Mutational analysis of a nanobody against a Tenacibaculum DUF4174 protein

The starting design was a 126-residue nanobody (VHH), modelled with its three complementarity-determining regions (CDRs) and adjoining framework against a DUF4174 domain-containing protein from an unclassified Tenacibaculum. All structures and outcomes described here were computed, and none was tested experimentally.

Target sequence, possibly a single domain: MKNTVLIILFLAGIHQMFSQELDLPEYEWKNRVVLIITNGNSSLRKQQLYELHSSLREFEERKLAFFEIQPQRYRRISLKLKTENQDNWIYSEQPYEKYKSKKSKFKVLLIGLDGGIKNKRTKKIFTQKELFSIIDGMPMRRRELKRNH

Starting design: QVQLVESGGGLVQAGGSLRLSCAASGRTSSIERMGWFRQAQGKEREFVATILLSDGKTYYTNSVKGRFTISRDDATNTVYLQMNSLKPEDTAIYYCAARTRYREDENGFDNPTIYWGQGTQVTVSS

Modelled complex:
């Protein structure tokens, strides 16, 4: 009698877990997206994450959103003061399987406002200066800069 | 080439409703997404809503969630924007947009093409 209710709730919980994938279309035309795809804690991973210190205003001005994707989990990286949001991992294998490099344990993708992949790195990081230079050359960024400044 | 034709704009009082239509013609088989943008006088064009043609999932800017609904007619390559509870801040030229995905190289880079309509004026009086 009671066991039927428990089984139904358990199956519903499993379905909810598998529906928590990274949904990049939610960010299209709202953010430029950087995906940092890592497997392990390499020197490149440490360097890339370190580049996200400071420059919050410049990142926000360019509408940047940063995600880290690991084999079994992903997160949106908080760029504000580190008080609470650094540990918000979502456990899912699907983002890594979708975006991983076949040959490298480190990959970074830069995705424009239109959802297109505009640049990629596997053997070096994007520095802040490089990110800003690439973005500032994009057509939609040039239109943003033509606003009253 | 893809051509987009908007209709349904006009003048309406605050709290009112309008329904915008956008008909796509031409090489429509390459379209992956259709959506709406708007541009108020003196502001940059901003995203309003999009619908994925593959599965019908919809996405909205925060300021219109719960008031606007994007939908499509599968048979006619037409998308609609139902705008309810309109506010003076919704006054803008509304542009239909269609996005394709074109795969330019084997390294996974792409540069999707965006087609734009000419826009339709929506004016919400207070």
């Amino acid at each position: 009698m009671k066991n039927t209710v428990l089984i139904i709730l358990f199956l519903a919980g499993i379905h909810q877990m598998f529906s928590q994938e990274l949904d990049l279309p939610e960010y299209e035309w709202k953010n430029r997206v950087v995906l940092i795809i890592t497997n392990g804690n390499s020197s490149l991973r440490k360097q890339q994450l370190y580049e996200l210190h400071s420059s919050l205003r410049e990142f926000e001005e360019r509408k940047l959103a940063f995600f880290e994707i690991q084999p079994q989990r992903y997160r949106r990286i908080s760029l504000k003061l580190k008080t609470e949001n650094q540990d918000n991992w979502i456990y899912s294998e699907q983002p890594y399987e979708k975006y991983k490099s076949k040959k490298s344990k480190f990959k970074v993708l830069l995705i424009g406002l239109d959802g297109g992949i505009k640049n990629k790195r596997t053997k070096k990081i994007f520095t802040q200066k490089e990110l800003f230079s690439i973005i500032d050359g994009m057509p939609m960024r040039r239109r943003e800069l033509k606003r009253n400044h | 080439q893809v051509q987009l034709v908007e209709s349904g704009g006009g003048l309406v009082q605050a709290g009112g409703s309008l329904r915008l239509s956008c008909a796509a013609s031409g090489r429509t088989s390459s379209i992956e997404r259709m959506g709406w943008f708007r541009q108020a006088q003196g502001k940059e064009r901003e995203f309003v809503a999009t619908i994925l043609l593959s599965d019908g999932k919809t996405y909205y800017t925060n300021s219109v969630k719960g008031r606007f609904t994007i939908s499509r007619d599968d048979a006619t390559n037409t998308v609609y924007l139902q705008m309810n509870s309109l506010k003076p801040e919704d006054t803008a030229i509304y542009y239909c947009a269609a996005r394709t995905r074109y795969r330019e190289d084997e390294n996974g880079f792409d540069n999707p093409t965006i087609y734009w309509g000419q826009g339709t004026q929506v004016t919400v009086s207070s």

Residues were numbered sequentially along each chain, without an antibody numbering scheme. Binder Phe37 and Phe47 lay against target Trp29, binder Arg33 paired with target Glu28, and CDR2 met target Asp23, Pro25 and Glu26. CDR3 ran along a second target segment, from Asp114 to Lys120. Each design was made from, and compared with, the current lead, initially the starting design.

1. The predicted effect of p.Leu52Ile (CDR2) and p.Phe109Ala (CDR3) on binding was positive. Binder Leu52 had rested on target Pro25, whereas isoleucine made no stable contact. Binder Phe109 had covered target Asn119 and Lys120, while the smaller alanine met Lys118. Binder Arg99 gained a salt bridge to target Glu28, which may have outweighed the loss of Arg33 packing there and of a hydrogen bond from binder Asn107 to target Lys120. Both mutations were carried forward.

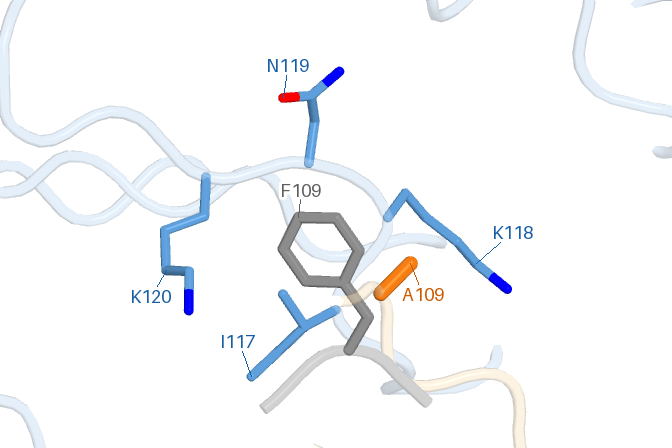
The p.Phe109Ala site, with the old side chain in gray, the new one in orange and target Ile117, Lys118, Asn119 and Lys120 in blue. These views use one predicted model apiece and draw its polar contacts as dashes; the text counts only contacts that most of the models share.

2. The variant carrying p.Arg33Met (CDR1) and p.Ile52Leu (CDR2) was predicted to associate much less readily than the current lead. Methionine lay against target Glu28 but, being uncharged, could not replace the arginine's salt bridge. The restored leucine only grazed target Pro25, and the binder shifted. The lost charge pair was a plausible cause, although it was not isolated. Neither mutation was kept.

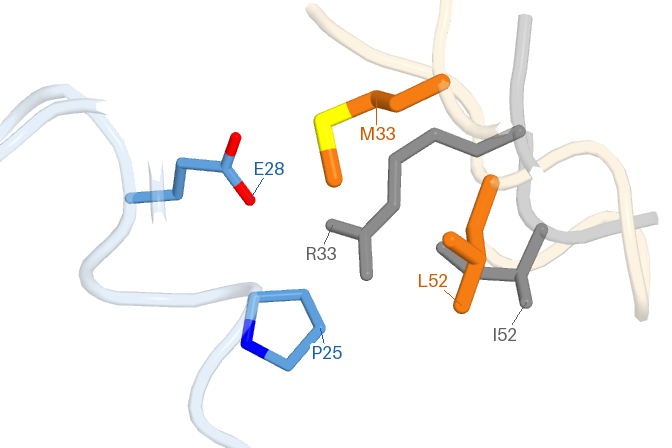
The p.Arg33Met and p.Ile52Leu sites beside target Pro25 and Glu28.

3. In this binder, p.Arg101Pro and p.Pro112Leu, both in CDR3, greatly reduced predicted binding. Binder Arg101 had made no stable target contact, while Pro112 had sat against target Asp114 and Gly116. No reliable binding arrangement emerged, so new contacts could not be assessed. Adding one proline and removing another may have reshaped the loop, or leucine may have been too bulky. The design was set aside.

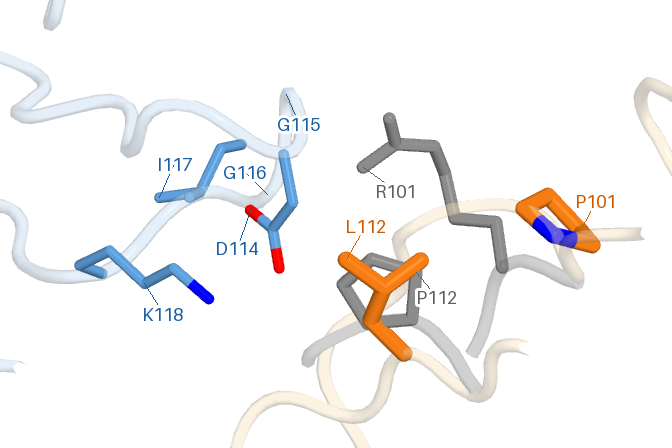
The p.Pro112Leu and p.Arg101Pro variant laid onto the earlier design's pose, with target Asp114 through Lys118.

4. When p.Asp110Glu and p.Pro112Ala were introduced into CDR3, modelled binding improved. Binder Glu110 kept the aspartate's packing and backbone pairing with target Ile117, and added packing on Gly116 and hydrogen bonds to Lys118 and the Ile117 backbone. Binder Ala112 only brushed target Asp114, where proline had packed. The binder shifted, and its Tyr102 engaged target Asp114. A longer side chain and a less constrained loop may together have improved the fit. This design became the current lead.

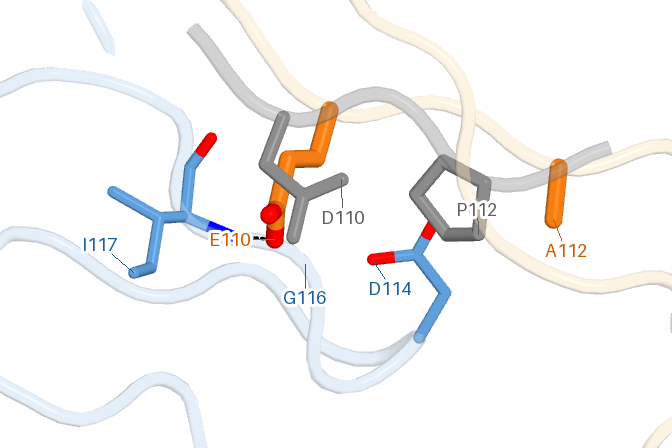
The p.Asp110Glu and p.Pro112Ala sites with target Asp114, Gly116 and Ile117.

5. The computed effect of p.Tyr102Glu, p.Gly108Gln and p.Ile114Met (all CDR3) on binding was strongly negative. Binder Tyr102 had covered and hydrogen-bonded the backbone of target Asp114, Gly115 and Gly116, whereas glutamate met Gly116 and Ile117. Binder position 108 remained peripheral, and position 114 still touched target Trp29. The pose moved, adding CDR3 contacts but costing framework contacts with target Lys30 and Arg147. Losing the aromatic ring probably contributed. All three mutations were dropped.

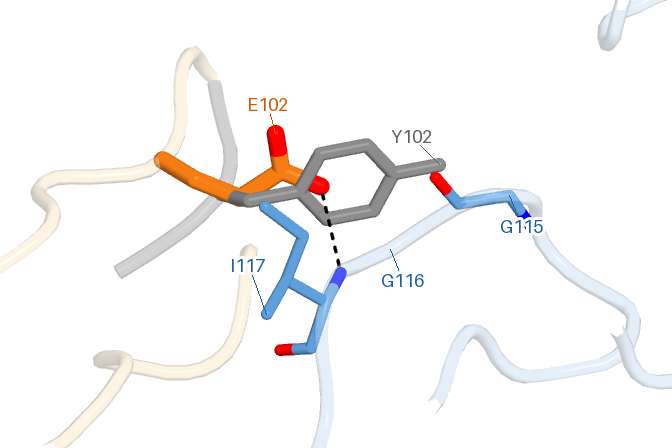
The p.Tyr102Glu site with target Gly115, Gly116 and Ile117, the old binder laid onto the new pose.

6. The p.Asn111Ser variant (CDR3) was expected to associate less readily than the current lead. Asparagine had only skimmed target Lys118, and serine made similarly faint contact with Lys118 and Asp114, so the local change explained little. The binder also moved, losing salt bridges from its Glu44 and Lys65 to target Arg147 and Glu26, respectively. Asparagine was retained.

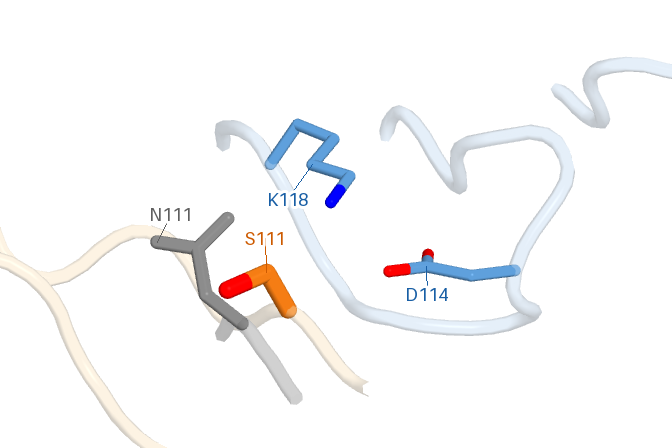
The p.Asn111Ser site near target Asp114 and Lys118.

7. In this binder, p.Arg99His and p.Glu110Met (both CDR3) sharply reduced predicted binding. Binder Arg99 had linked target Glu28 to the Asp114 backbone, and binder Glu110 had held target Gly116 through Lys118. The variant could not be placed with confidence. Histidine is shorter and mostly neutral, and methionine lacks glutamate's carboxylate, so either could have disrupted these polar contacts. The current lead was unchanged.

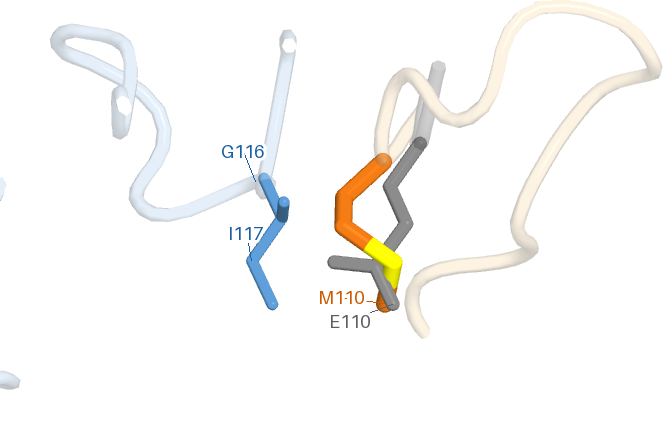
The p.Glu110Met site with target Gly116 and Ile117, the variant laid onto the earlier design's pose.

8. When p.Arg99Gln and p.Ala109Pro were introduced into CDR3, modelled binding weakened greatly, and no dependable pose was found. Glutamine lacked the charge that had paired binder Arg99 with target Glu28. Proline, replacing an alanine that lay against target Lys118, may also have distorted the neighbouring backbone pairing. Neither mutation was adopted.

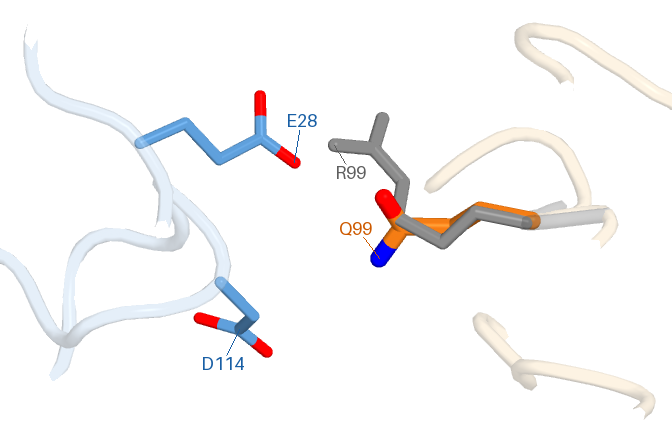
The p.Arg99Gln site with target Glu28 and Asp114, the variant superposed on the earlier design's pose.

9. The predicted effect of p.Tyr102Ser (CDR3) on binding was negative. Serine kept none of the tyrosine's packing or hydrogen bonds along target Asp114 through Gly116, and binder Glu110 lost part of its hold nearby. A new salt bridge from binder Glu104 to target Lys120 did not compensate. This single mutation suggested that the exposed, glycine-rich target backbone suited a broad ring bearing a hydroxyl. Tyrosine was retained.

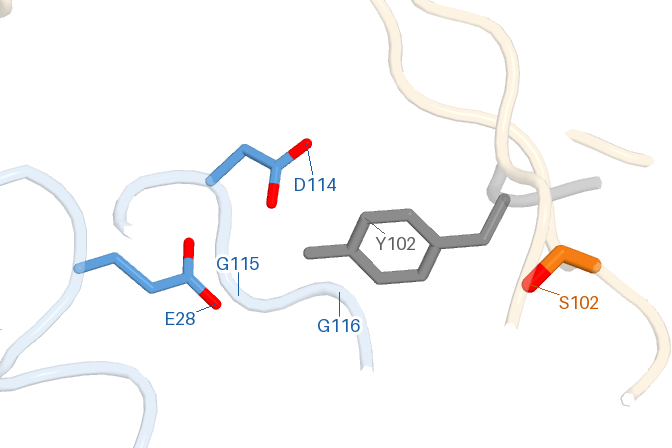
The p.Tyr102Ser site with target Glu28, Asp114, Gly115 and Gly116.

10. The p.Lys57Arg variant (CDR2) was predicted to associate more readily than the current lead. Binder Lys57 had paired with target Asp23 in the starting design but no longer made a stable contact. Arginine restored that salt bridge, probably because its longer side chain and broad guanidinium group reached the carboxylate more easily. The mutation was carried forward.

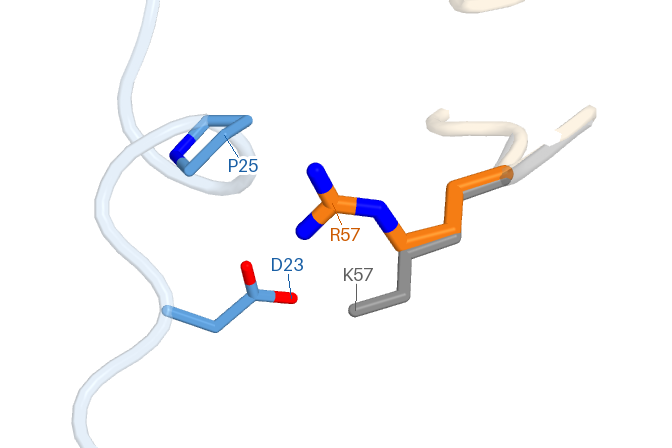
The p.Lys57Arg site beside target Asp23 and Pro25.

11. In this binder, p.Arg33Gln, p.Tyr59Leu and p.Tyr102Phe, one in each CDR, greatly reduced computed binding. The mutations removed the charge facing target Glu28, the aromatic side chain against target Asp23, Pro25 and Glu26, and the hydroxyl near the backbone of target Asp114 through Gly116. With no credible pose, their contributions could not be separated. The design was discarded.

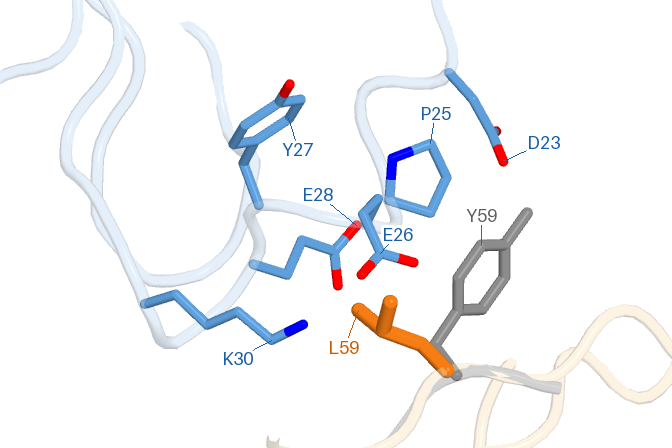
The p.Tyr59Leu site with target residues including Asp23, Pro25 and Glu26, the variant laid onto the earlier design's pose.

12. When p.Arg33His (CDR1) and p.Arg99Lys (CDR3) were introduced, predicted binding became much weaker. Both arginines had formed salt bridges with target Glu28, and the variant's placement was uncertain. Lysine preserved one positive charge, so the result hinted that the site needed both charges, or arginine's reach and hydrogen-bonding geometry. Both arginines were kept.

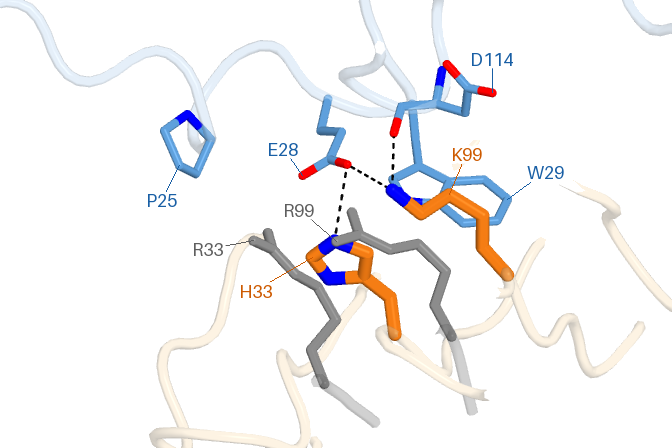
The p.Arg99Lys and p.Arg33His sites with target Pro25, Glu28, Trp29 and Asp114.

13. The modelled effect of p.Asn111Ser on binding, now in the presence of binder Arg57, was negative. In the current lead, this CDR3 asparagine hydrogen-bonded to target Lys118, whereas serine made no lasting contact, probably because it was too short. Asparagine was again retained.

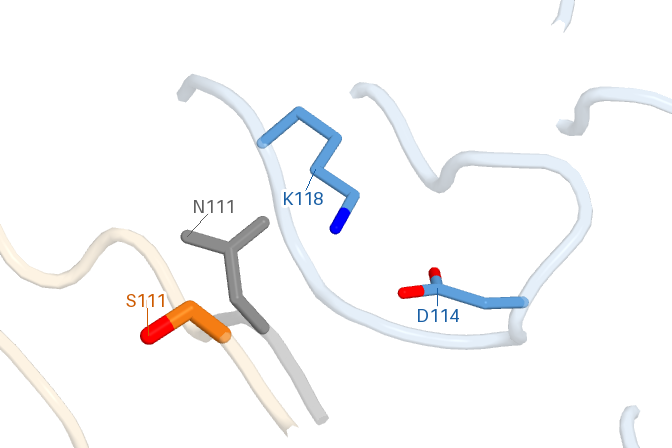
The p.Asn111Ser site with target Asp114 and Lys118.

14. The variant carrying p.Thr50Ser and p.Tyr59Phe (CDR2) with p.Ala109Leu (CDR3) was predicted to associate more readily than the current lead. Binder Ser50 met target Trp29, which threonine had not stably touched. Binder Phe59 stayed against target Pro25 and Glu26 but lost the tyrosine's contacts with Asp23. Binder Leu109 extended alanine's packing from target Lys118 to Asn119 and Lys120. Binder Arg33 also gained contacts with target Pro25, Glu28 and Trp29, while binder Ile52, Lys65 and Tyr102 lost interactions. Broader packing may have outweighed the losses, though no single mutation could be credited. All three were kept.

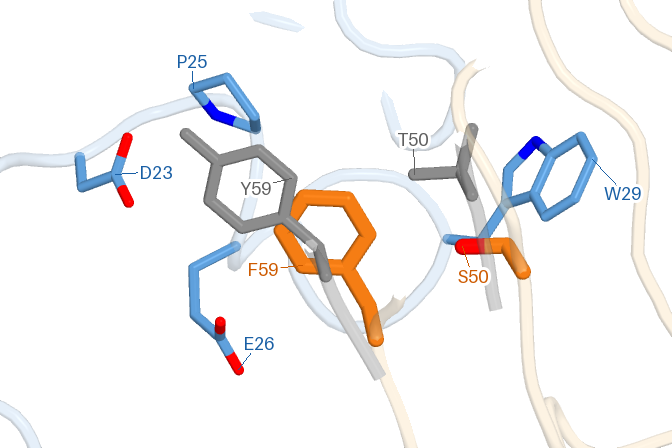
The p.Tyr59Phe and p.Thr50Ser sites with target Asp23, Pro25, Glu26 and Trp29.

15. In this binder, p.Arg33Glu (CDR1) and p.Arg99Tyr (CDR3) severely reduced predicted binding, leaving no trustworthy pose. The arginines had paired with target Glu28 and bonded to the backbone of target Pro25 and Asp114, respectively. Glutamate probably repelled this acidic patch, and tyrosine offered no positive charge. Neither mutation was retained.

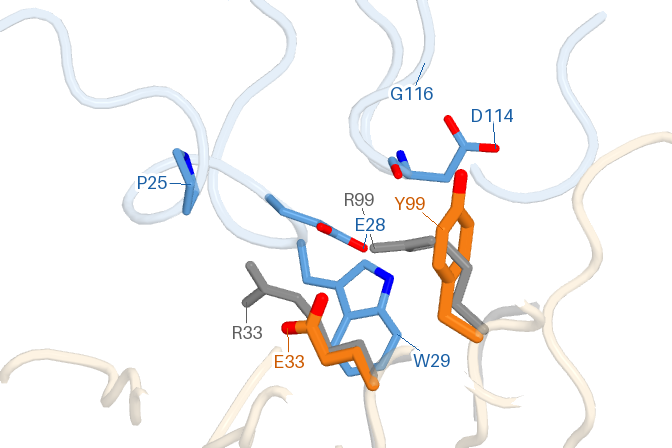
The p.Arg99Tyr and p.Arg33Glu variant laid onto the earlier design's pose, with target Pro25, Glu28, Trp29, Asp114 and Gly116.

Design 14 was the best overall, with a confidently modelled interface and far better predicted binding than the starting design. Relative to the start, it carried p.Thr50Ser, p.Leu52Ile, p.Lys57Arg, p.Tyr59Phe, p.Phe109Leu, p.Asp110Glu and p.Pro112Ala.

Final design: QVQLVESGGGLVQAGGSLRLSCAASGRTSSIERMGWFRQAQGKEREFVASIILSDGRTFYTNSVKGRFTISRDDATNTVYLQMNSLKPEDTAIYYCAARTRYREDENGLENATIYWGQGTQVTVSS

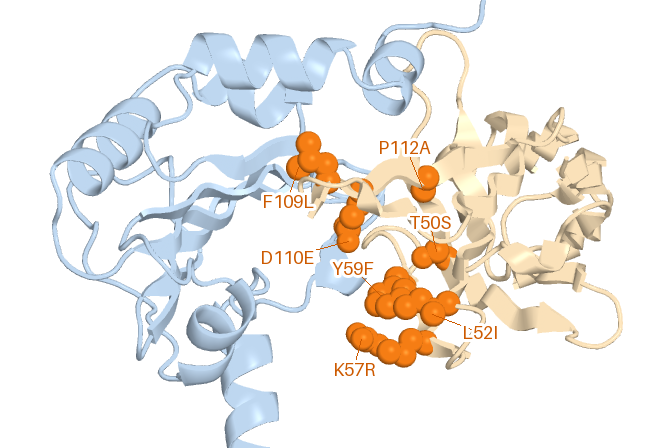
The whole final complex, with the target in pale blue, the binder in pale orange and side chains differing from the start as orange spheres.

Against the target's acidic patch, the predictions favored arginine at binder positions 33 and 99, facing Glu28, and at 57, facing Asp23. The preferred designs also kept an aromatic ring at binder position 59 over target Pro25 and Glu26, and framework Phe37 and Phe47 on target Trp29, joined in the best design by a small Ser50.

Along target Asp114 through Lys120, the predictions favored a CDR3 that packed on and hydrogen-bonded to exposed backbone. Single mutations supported binder Tyr102 and Asn111 over serine. A longer acidic side chain at 110, an aliphatic one at 109 and a small one at 112 were supported only in combinations.

The predictions argued against shrinking binder Tyr102 or replacing either arginine facing target Glu28. Every design that replaced one of those arginines, or added a proline to CDR3, had much weaker predicted binding, although each carried more than one mutation.